# Reviewing a minibinder interface with an Rrf2 family regulator

This site, on an Rrf2 family transcriptional regulator from Actinomycetota, mixes hydrophobic side chains with charges of both signs and exposed backbone. A binder has to cover the nonpolar surface while offering partners to the polar groups it takes out of water.

The target sequence, which may be one domain of the protein: MRISARADYAVRAALMLAAKQDGPLKAEAIAEAQDIPHKFLEGILNDMRRGGLVASQRGVRGGYRLARPARDISVADVVRAVDGPLVSVRGVRPPELAYSGPAESLLPLWIALRANVRRILEGVSLADVASGHLPDFVGALAEDPAAWSNP

The starting design, a helical minibinder of 67 residues: MSDRITSFDDFLAKYEEHRRELGIEVDEAEAAAILAKWRRPDLDADDWKEAQDDLFELFARAWRRAR

In silico complex, binder last:
């Protein structure tokens, strides 16, 4: 299980918009800062616009901005807008899974996993990340030295 | 034509589309490895999302090298 490169770039683009408080930001500036092809970024920005997270503005002084306050947009909102459900197993959302015999406990296991992924990613706003002030429960998880080791 | 990749033919078509749109040379060994990785039967929707991401990163790396 991994965070896709597309989702990672989408969150980074949204954070650039969250940090820009004095007007819209051009896609070219985001593409340069994120080191991705402008065409790929256009698709990402379009998905976020369809999801109600980003608005575009036409004209010479145009570009992109957040459609809602950064404090009202979670990291989960951005990931879902470009990548769909936060957790799936073999292409299926956890409540739709079925297991038998010794495997029956995998269902509540995957449900608990999704609950924790949602707690973290829905609990962190773009404003939290951009300000460097993550919620206390997220900061506590990251303060554990064991969280930094690579098994 | 689907916006999502759901078959190897879709995957190969998207690879060729990216080559045309970006006009850049990808590393042949990297491209061959990614194409071989996903030429398999019985892939599910999560597999095709990973395949699409591998393709995205292949071209993003090549584009960064060409800058």
């Amino acid at each position: 299980m991994r965070i896709s490169a597309r989702a990672d770039y989408a969150v980074r683009a949204a954070l650039m918009l969250a940090a820009k408080q004095d007007g819209p930001l051009k896609a070219e500036a985001i593409a340069e800062a994120q080191d991705i092809p402008h065409k790929f970024l256009e698709g990402i920005l379009n998905d976020m616009r369809r999801g109600g997270l980003v608005a575009s503005q036409r004209g010479v002084r145009g570009g992109y901005r957040l459609a809602r306050p950064a404090r009202d947009i979670s990291v989960a909102d951005v990931v879902r807008a470009v990548d769909g459900p936060l957790v799936s197993v073999r292409g299926v959302r956890p409540p739709e899974l079925a297991y038998s015999g010794p495997a029956e406990s995998l269902l509540p296991l995957w449900i608990a996993l999704r609950a924790n992924v949602r707690r973290i990613l829905e609990g962190v706003s773009l404003a939290d990340v951009a300000s460097g002030h993550l919620p206390d429960f997220v900061g506590a998880l990251a303060e554990d030295p064991a969280a930094w080791s690579n098994p | 034509m689907s916006d999502r990749i759901t078959s190897f033919d879709d995957f190969l078509a998207k690879y060729e589309e990216h080559r045309r749109e970006l006009g850049i040379e990808v590393d042949e060994a990297e491209a061959a490895a990614i194409l071989a990785k996903w030429r398999r039967p019985d892939l599910d929707a999560d597999d095709w999302k990973e395949a699409q991401d591998d393709l995205f990163e292949l071209f993003a790396r090549a584009w960064r090298r060409a800058r």

Every structure and every effect on binding described here is computed rather than measured. Each mutant is made from the running best and compared with it. Target residues are always marked as the target's, and all others belong to the binder.

## The middle of helix 3 and the target's N-terminal end

E57L ranks about the same as the starting design and is not kept. Glutamate and leucine both lie against target A5, so removing the charge at this point on helix 3 brings no new partner.

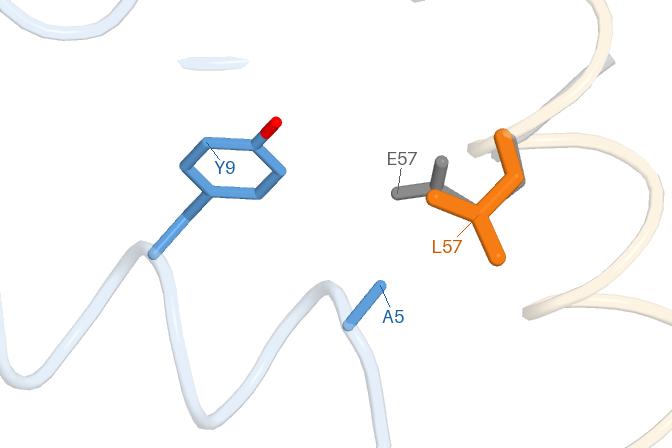
E57L beside target A5 and Y9, with the old side chain in gray, the new one in orange and target residues in blue. Throughout, dashed lines are the polar contacts of just the one model drawn; only those that persist from model to model count as bonds in the text.

Q52Y ranks far better and becomes the running best. The glutamine has no lasting contact with the target, whereas the tyrosine rests against target R6. An aromatic ring offers a broad surface to an arginine side chain, which plausibly explains the gain. Elsewhere, E21 reaches target K39 and R64 gains a salt bridge with target D35, while some contacts go, including the salt bridge from D54 to target R2.

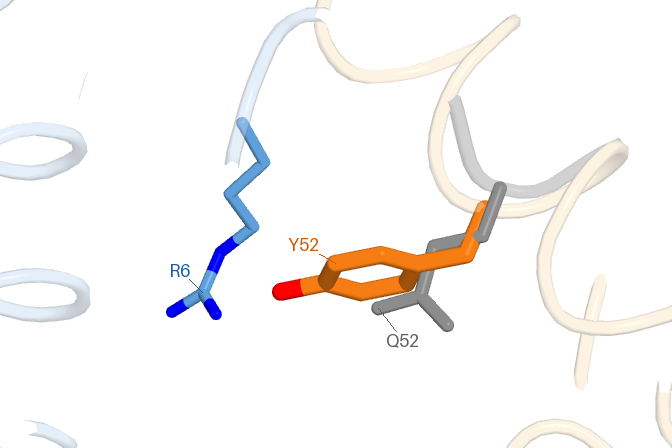
Q52Y beside target R6.

E57L, now on the Y52 background, leaves the ranking essentially unchanged and is set aside. The leucine again touches target A5. R64 adds a hydrogen bond to the backbone of target Q34, with no evident benefit.

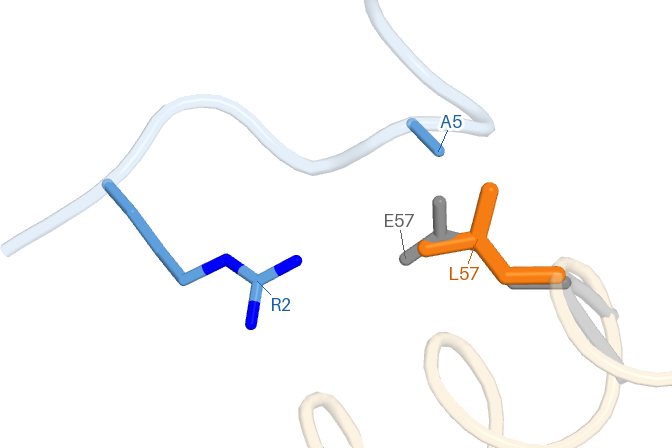
E57L with target R2 and A5.

## The first turns of helix 3

E50D underperforms by a wide margin in silico, so E50 stays. The glutamate only grazes target R2, while the shorter aspartate makes both a salt bridge and a backbone hydrogen bond with it. Across the interface, however, E21 loses target K39 and L22 loses target P37. Closer engagement here may come at the expense of helix 1, and aspartate is also a poorer helix former than glutamate.

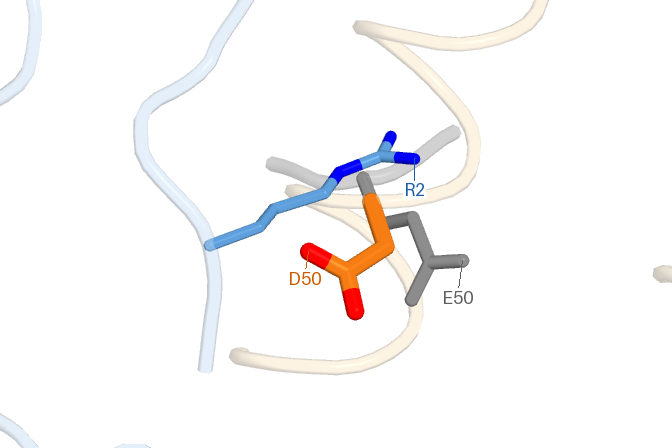
E50D next to target R2.

K49E is predicted to destabilize the complex greatly and is dropped. The lysine donates a hydrogen bond to the backbone of target D83. The mutant cannot be placed reliably on the target, so its contacts are unknown. A likely cause is that glutamate cannot donate that bond and brings negative charge toward an acidic residue.

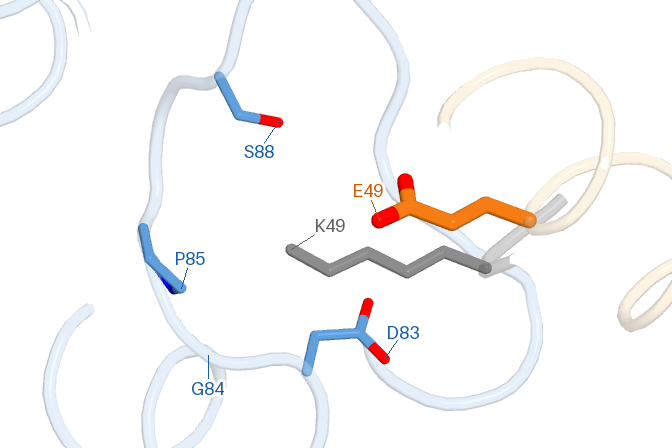
K49E with target D83, G84, P85 and S88.

The pair A45R and E50F ranks far worse, and neither is retained. Beforehand, A45 just brushes target G91, as E50 does target R2. With the two bulkier side chains, no dependable binding arrangement emerges. Adding a positive charge and removing a negative one near the target's arginines may be unfavorable, but the two effects cannot be separated.

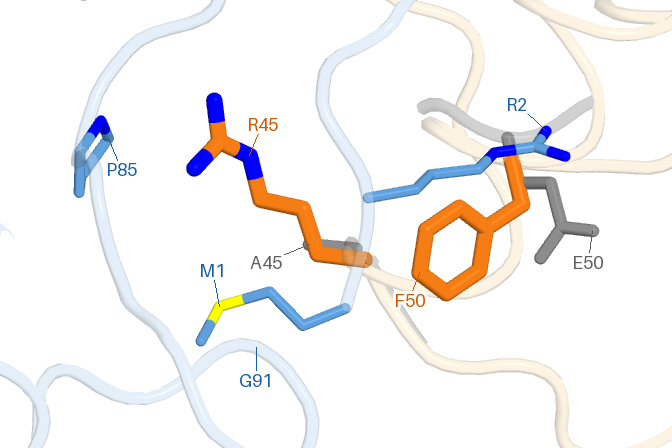
A45R and E50F with target M1, R2, P85 and G91.

## Around target I36 and P37

With W63E, the design ranks far worse, and the tryptophan stays. Its indole ring covers target I36 and P37, whereas the mutant's position on the target is uncertain. A small charged side chain is probably a poor cover for these two nonpolar residues.

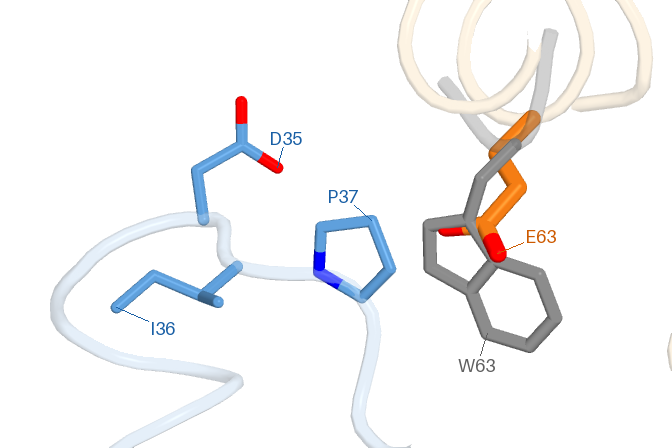
W63E beside target D35, I36 and P37.

Together, W38Y and A60L outperform the running best in silico, and both are carried forward. Position 38, in helix 2, has no persistent target contact with either ring. In helix 3, A60 hardly reaches target P37 and F40, but L60 fits against target Y9 and I36. This suggests that leucine fills spare hydrophobic space, although this mutant alone cannot assign the credit.

The neighbors also adjust. F56 gains contact with target A5 and W63 with target D35, while D53 loses its salt bridge to target R2, its packing against target A5 and its hydrogen bond to the backbone of target R6.

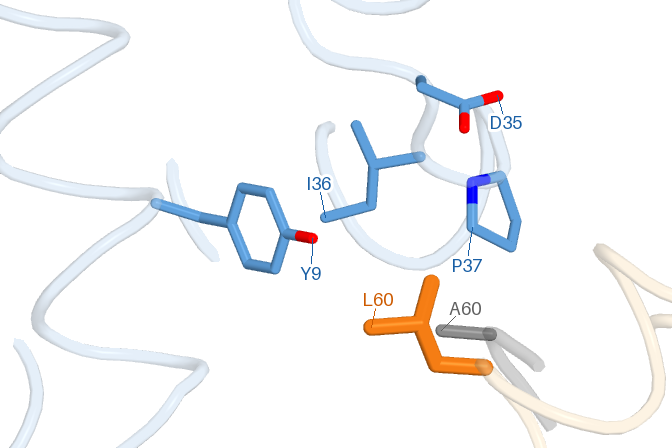
A60L among target Y9, D35, I36 and P37.

Combining L22M with W63D is predicted to destabilize the complex severely, and the pair is discarded. In helix 1, methionine keeps the leucine's contacts with target P37 and F40. Aspartate at 63 retains target P37 but loses target D35 and I36. The lost coverage points to position 63, though a cost from methionine is not excluded.

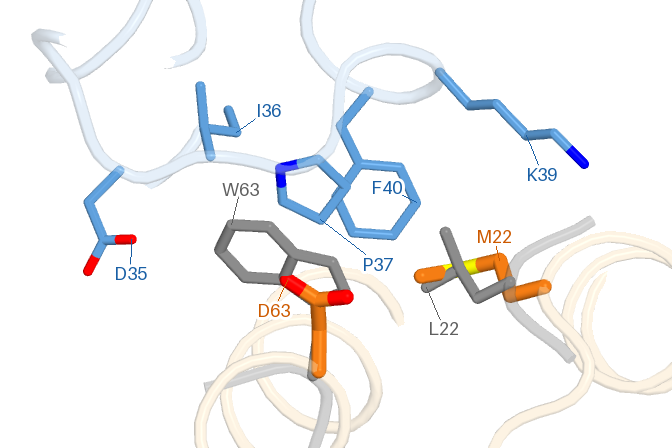
L22M and W63D with target D35, I36, P37, K39 and F40.

## The binder's N-terminus

S2F ranks far worse and is not adopted. The serine sits in a loop at the fringe of the interface, in marginal contact with target R50, and the mutant has no trustworthy bound model. So faint an original contact does not explain so large a loss.

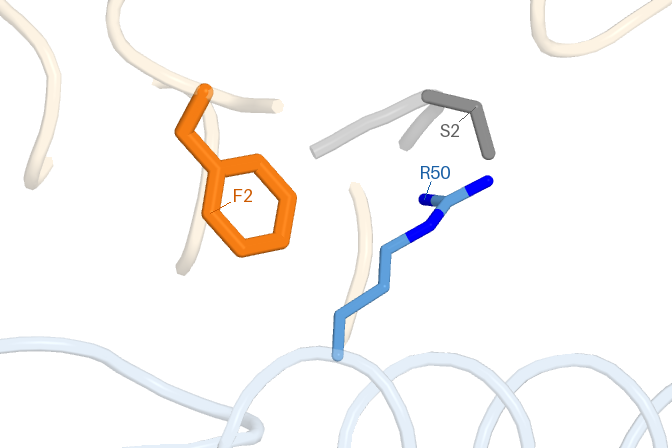
S2F near target R50, with the mutant laid onto the earlier design's pose.

## The later turns of helix 3 and their neighbors

W63D on its own underperforms heavily in silico, leaving the running best as it is. Where tryptophan spans target D35, I36 and P37, aspartate reaches only the proline. This substitution is therefore enough for a large loss without L22M. As with glutamate, the probable reasons are lost nonpolar surface and a negative charge close to target D35.

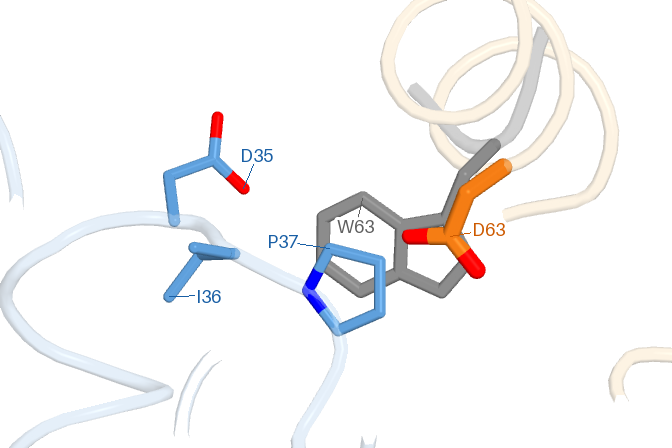
W63D with target D35, I36 and P37.

E57L, made on the design carrying Y38, Y52 and L60, is predicted to stabilize the complex and joins the running best. Position 57 still contacts only target A5, but D53 recovers its packing against that alanine and its hydrogen bond to the backbone of target R6. Both were lost when W38Y and A60L came in. Leucine may help now because there are contacts to restore, which would fit its lack of effect on the earlier backgrounds.

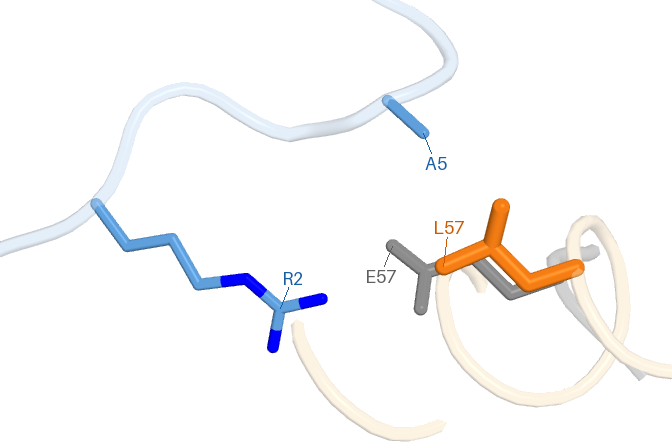
E57L alongside target R2 and A5.

The R64I mutant ranks far worse, so the arginine remains. R64 forms hydrogen bonds to target Y9 and to the backbone of target Q34 and D35, as well as a salt bridge with target D35. With isoleucine, the model finds no convincing placement for the binder. A short hydrocarbon side chain can make none of those bonds, which probably accounts for the result.

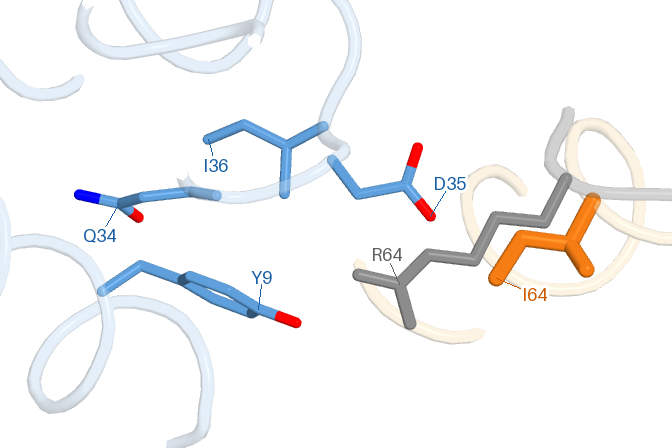
R64I with target Y9, Q34, D35 and I36, the mutant overlaid on the earlier design's pose.

Y52E with W63D greatly underperforms in silico, and neither is kept. In the running best, Y52 both leans on target R6 and forms a hydrogen bond to it. Glutamate makes no regular contact despite its complementary charge, and D63 again touches only target P37. The hydrogen bond from K49 also moves from the backbone of target D83 to that of target P85, and D53 loses its recovered contacts. Since W63D is so costly alone, the share due to Y52E is unknown.

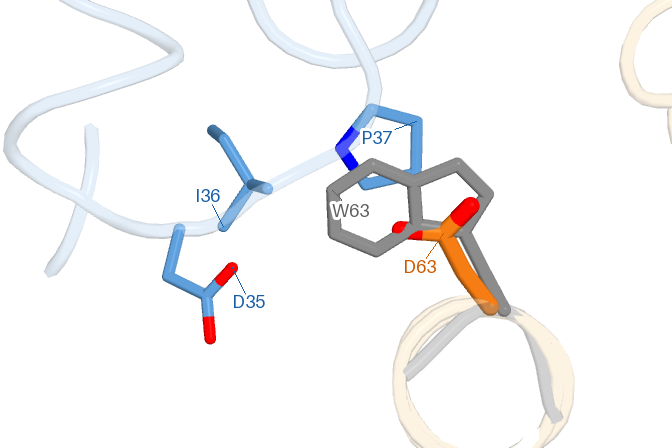
The W63D substitution of this pair, beside target D35, I36 and P37.

H18Y plus W63D ranks far worse and is also left behind. Tyrosine meets target F40 from helix 1, as histidine does, while D63 holds on to just target P37. E21 gains a salt bridge to target K39, but Y52 and D53 lose hydrogen bonds to target R6, and F56 parts from target I44. W63D could account for the outcome, so this says little about H18Y itself.

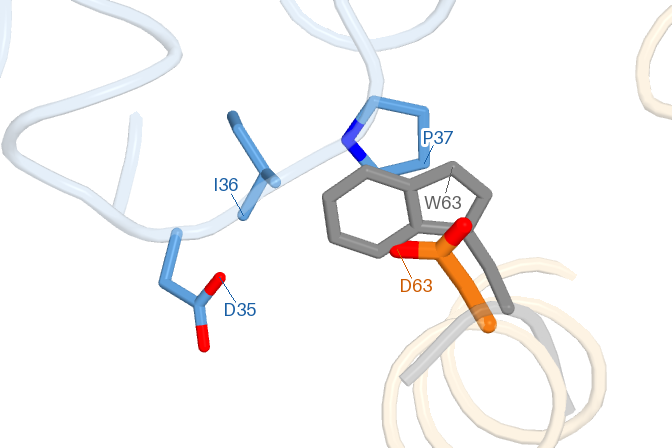
W63D from this double mutant, with target D35, I36 and P37.

F56D is predicted to destabilize the complex strongly and is rejected. The phenylalanine occupies the center of the site, touching target A5, R6, Y9, F40 and I44. Aspartate keeps only target F40. It presumably leaves space unfilled and puts a charge in largely nonpolar surroundings.

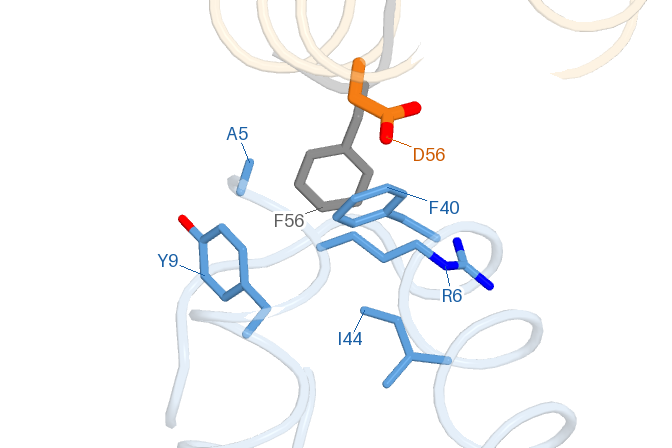
F56D among target A5, R6, Y9, F40 and I44.

## Behind the contact surface

Y38W, a return to the starting residue, ranks level with the running best, which keeps Y38. Neither side chain engages the target consistently. The indifference of this position supports A60L as the source of the earlier paired gain.

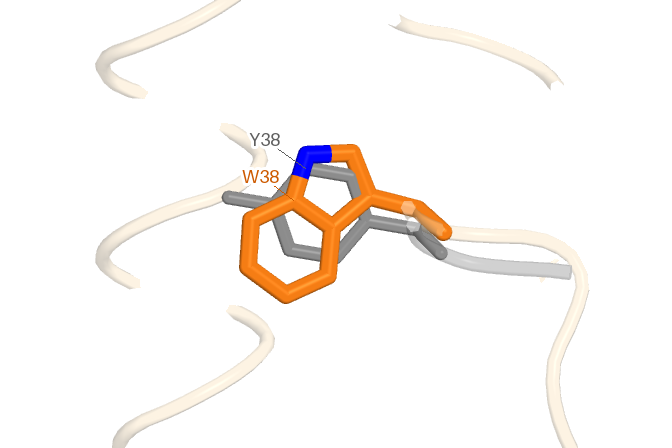
Y38W, with no target residue close enough to be drawn.

V26P performs about the same in silico and is not carried forward. Both valine and proline lack a sustained target contact, and the loop apparently accommodates proline's restricted backbone. Y52 loses its hydrogen bond to target R6 without a clear penalty, which hints that the ring's packing matters more than that bond.

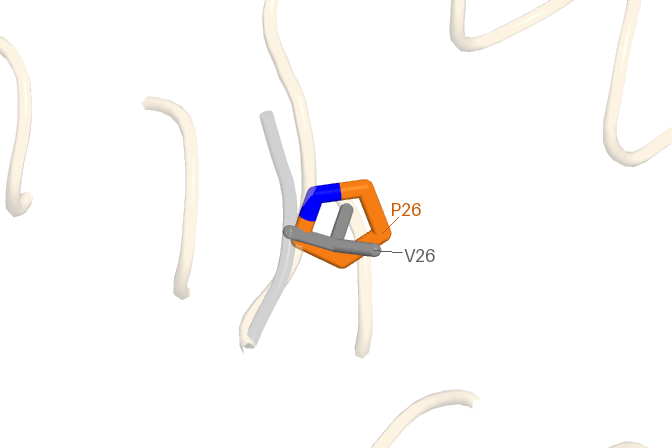
V26P, with no target residue near enough to show.

## The patch between target Y9 and F40

F56L ranks far worse, and F56 is retained. Leucine touches only target F40, giving up the ring's contacts with target A5, R6, Y9 and I44, just as aspartate does. Hydrophobic character alone therefore seems insufficient, and the reach and flat shape of the ring are probably what suit this patch.

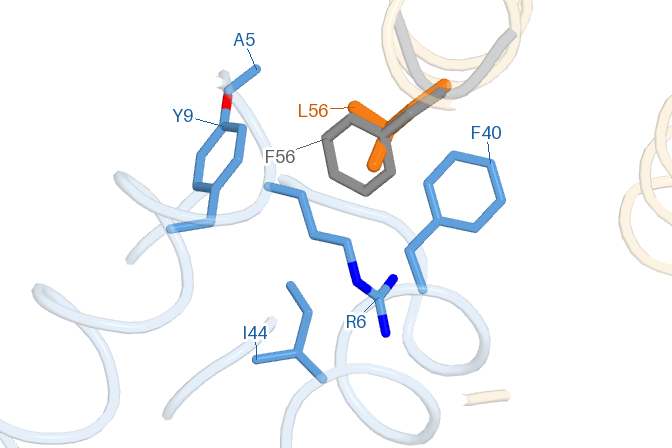
F56L with target A5, R6, Y9, F40 and I44.

## The interface as a whole

The best design overall carries W38Y, Q52Y, E57L and A60L, and ranks far better than the start, with a confidently predicted interface.

Its sequence: MSDRITSFDDFLAKYEEHRRELGIEVDEAEAAAILAKYRRPDLDADDWKEAYDDLFLLFLRAWRRAR

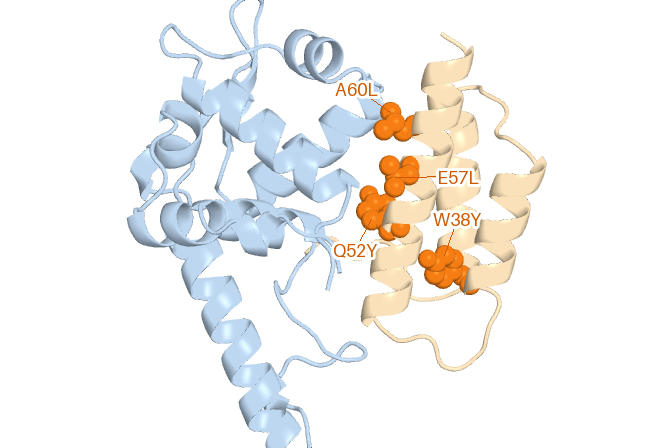
The final complex, with the target in pale blue, the binder in pale orange and the side chains that differ from the start as orange spheres.

The predictions favor an interface carried by helix 3, with aromatic side chains at three places: Y52 against target R6, F56 in the patch formed by target Y9, F40 and I44, and W63 across target I36 and P37. Leucine appears to suit position 60, beside target Y9 and I36. Leucine at 57 helps only on the background that already includes L60. H18, L22 and F59 complete the cover of target F40, although none is varied alone.

Around that core, the predictions favor long, positively charged hydrogen bond donors: K49 for the backbone of target D83, and R64 for target Y9, Q34 and D35. D46 and D53 also bond to target backbone in the model, but their importance is untested. Position 50 fares better as glutamate than as aspartate, even though aspartate gains local contacts.

The changes to avoid are acidic residues at 49, 56 and 63, leucine in place of the ring at 56, isoleucine at 64, phenylalanine at 2, and the combination of A45R with E50F. Positions 26 and 38 tolerate the substitutions tried, with no predicted gain in binding.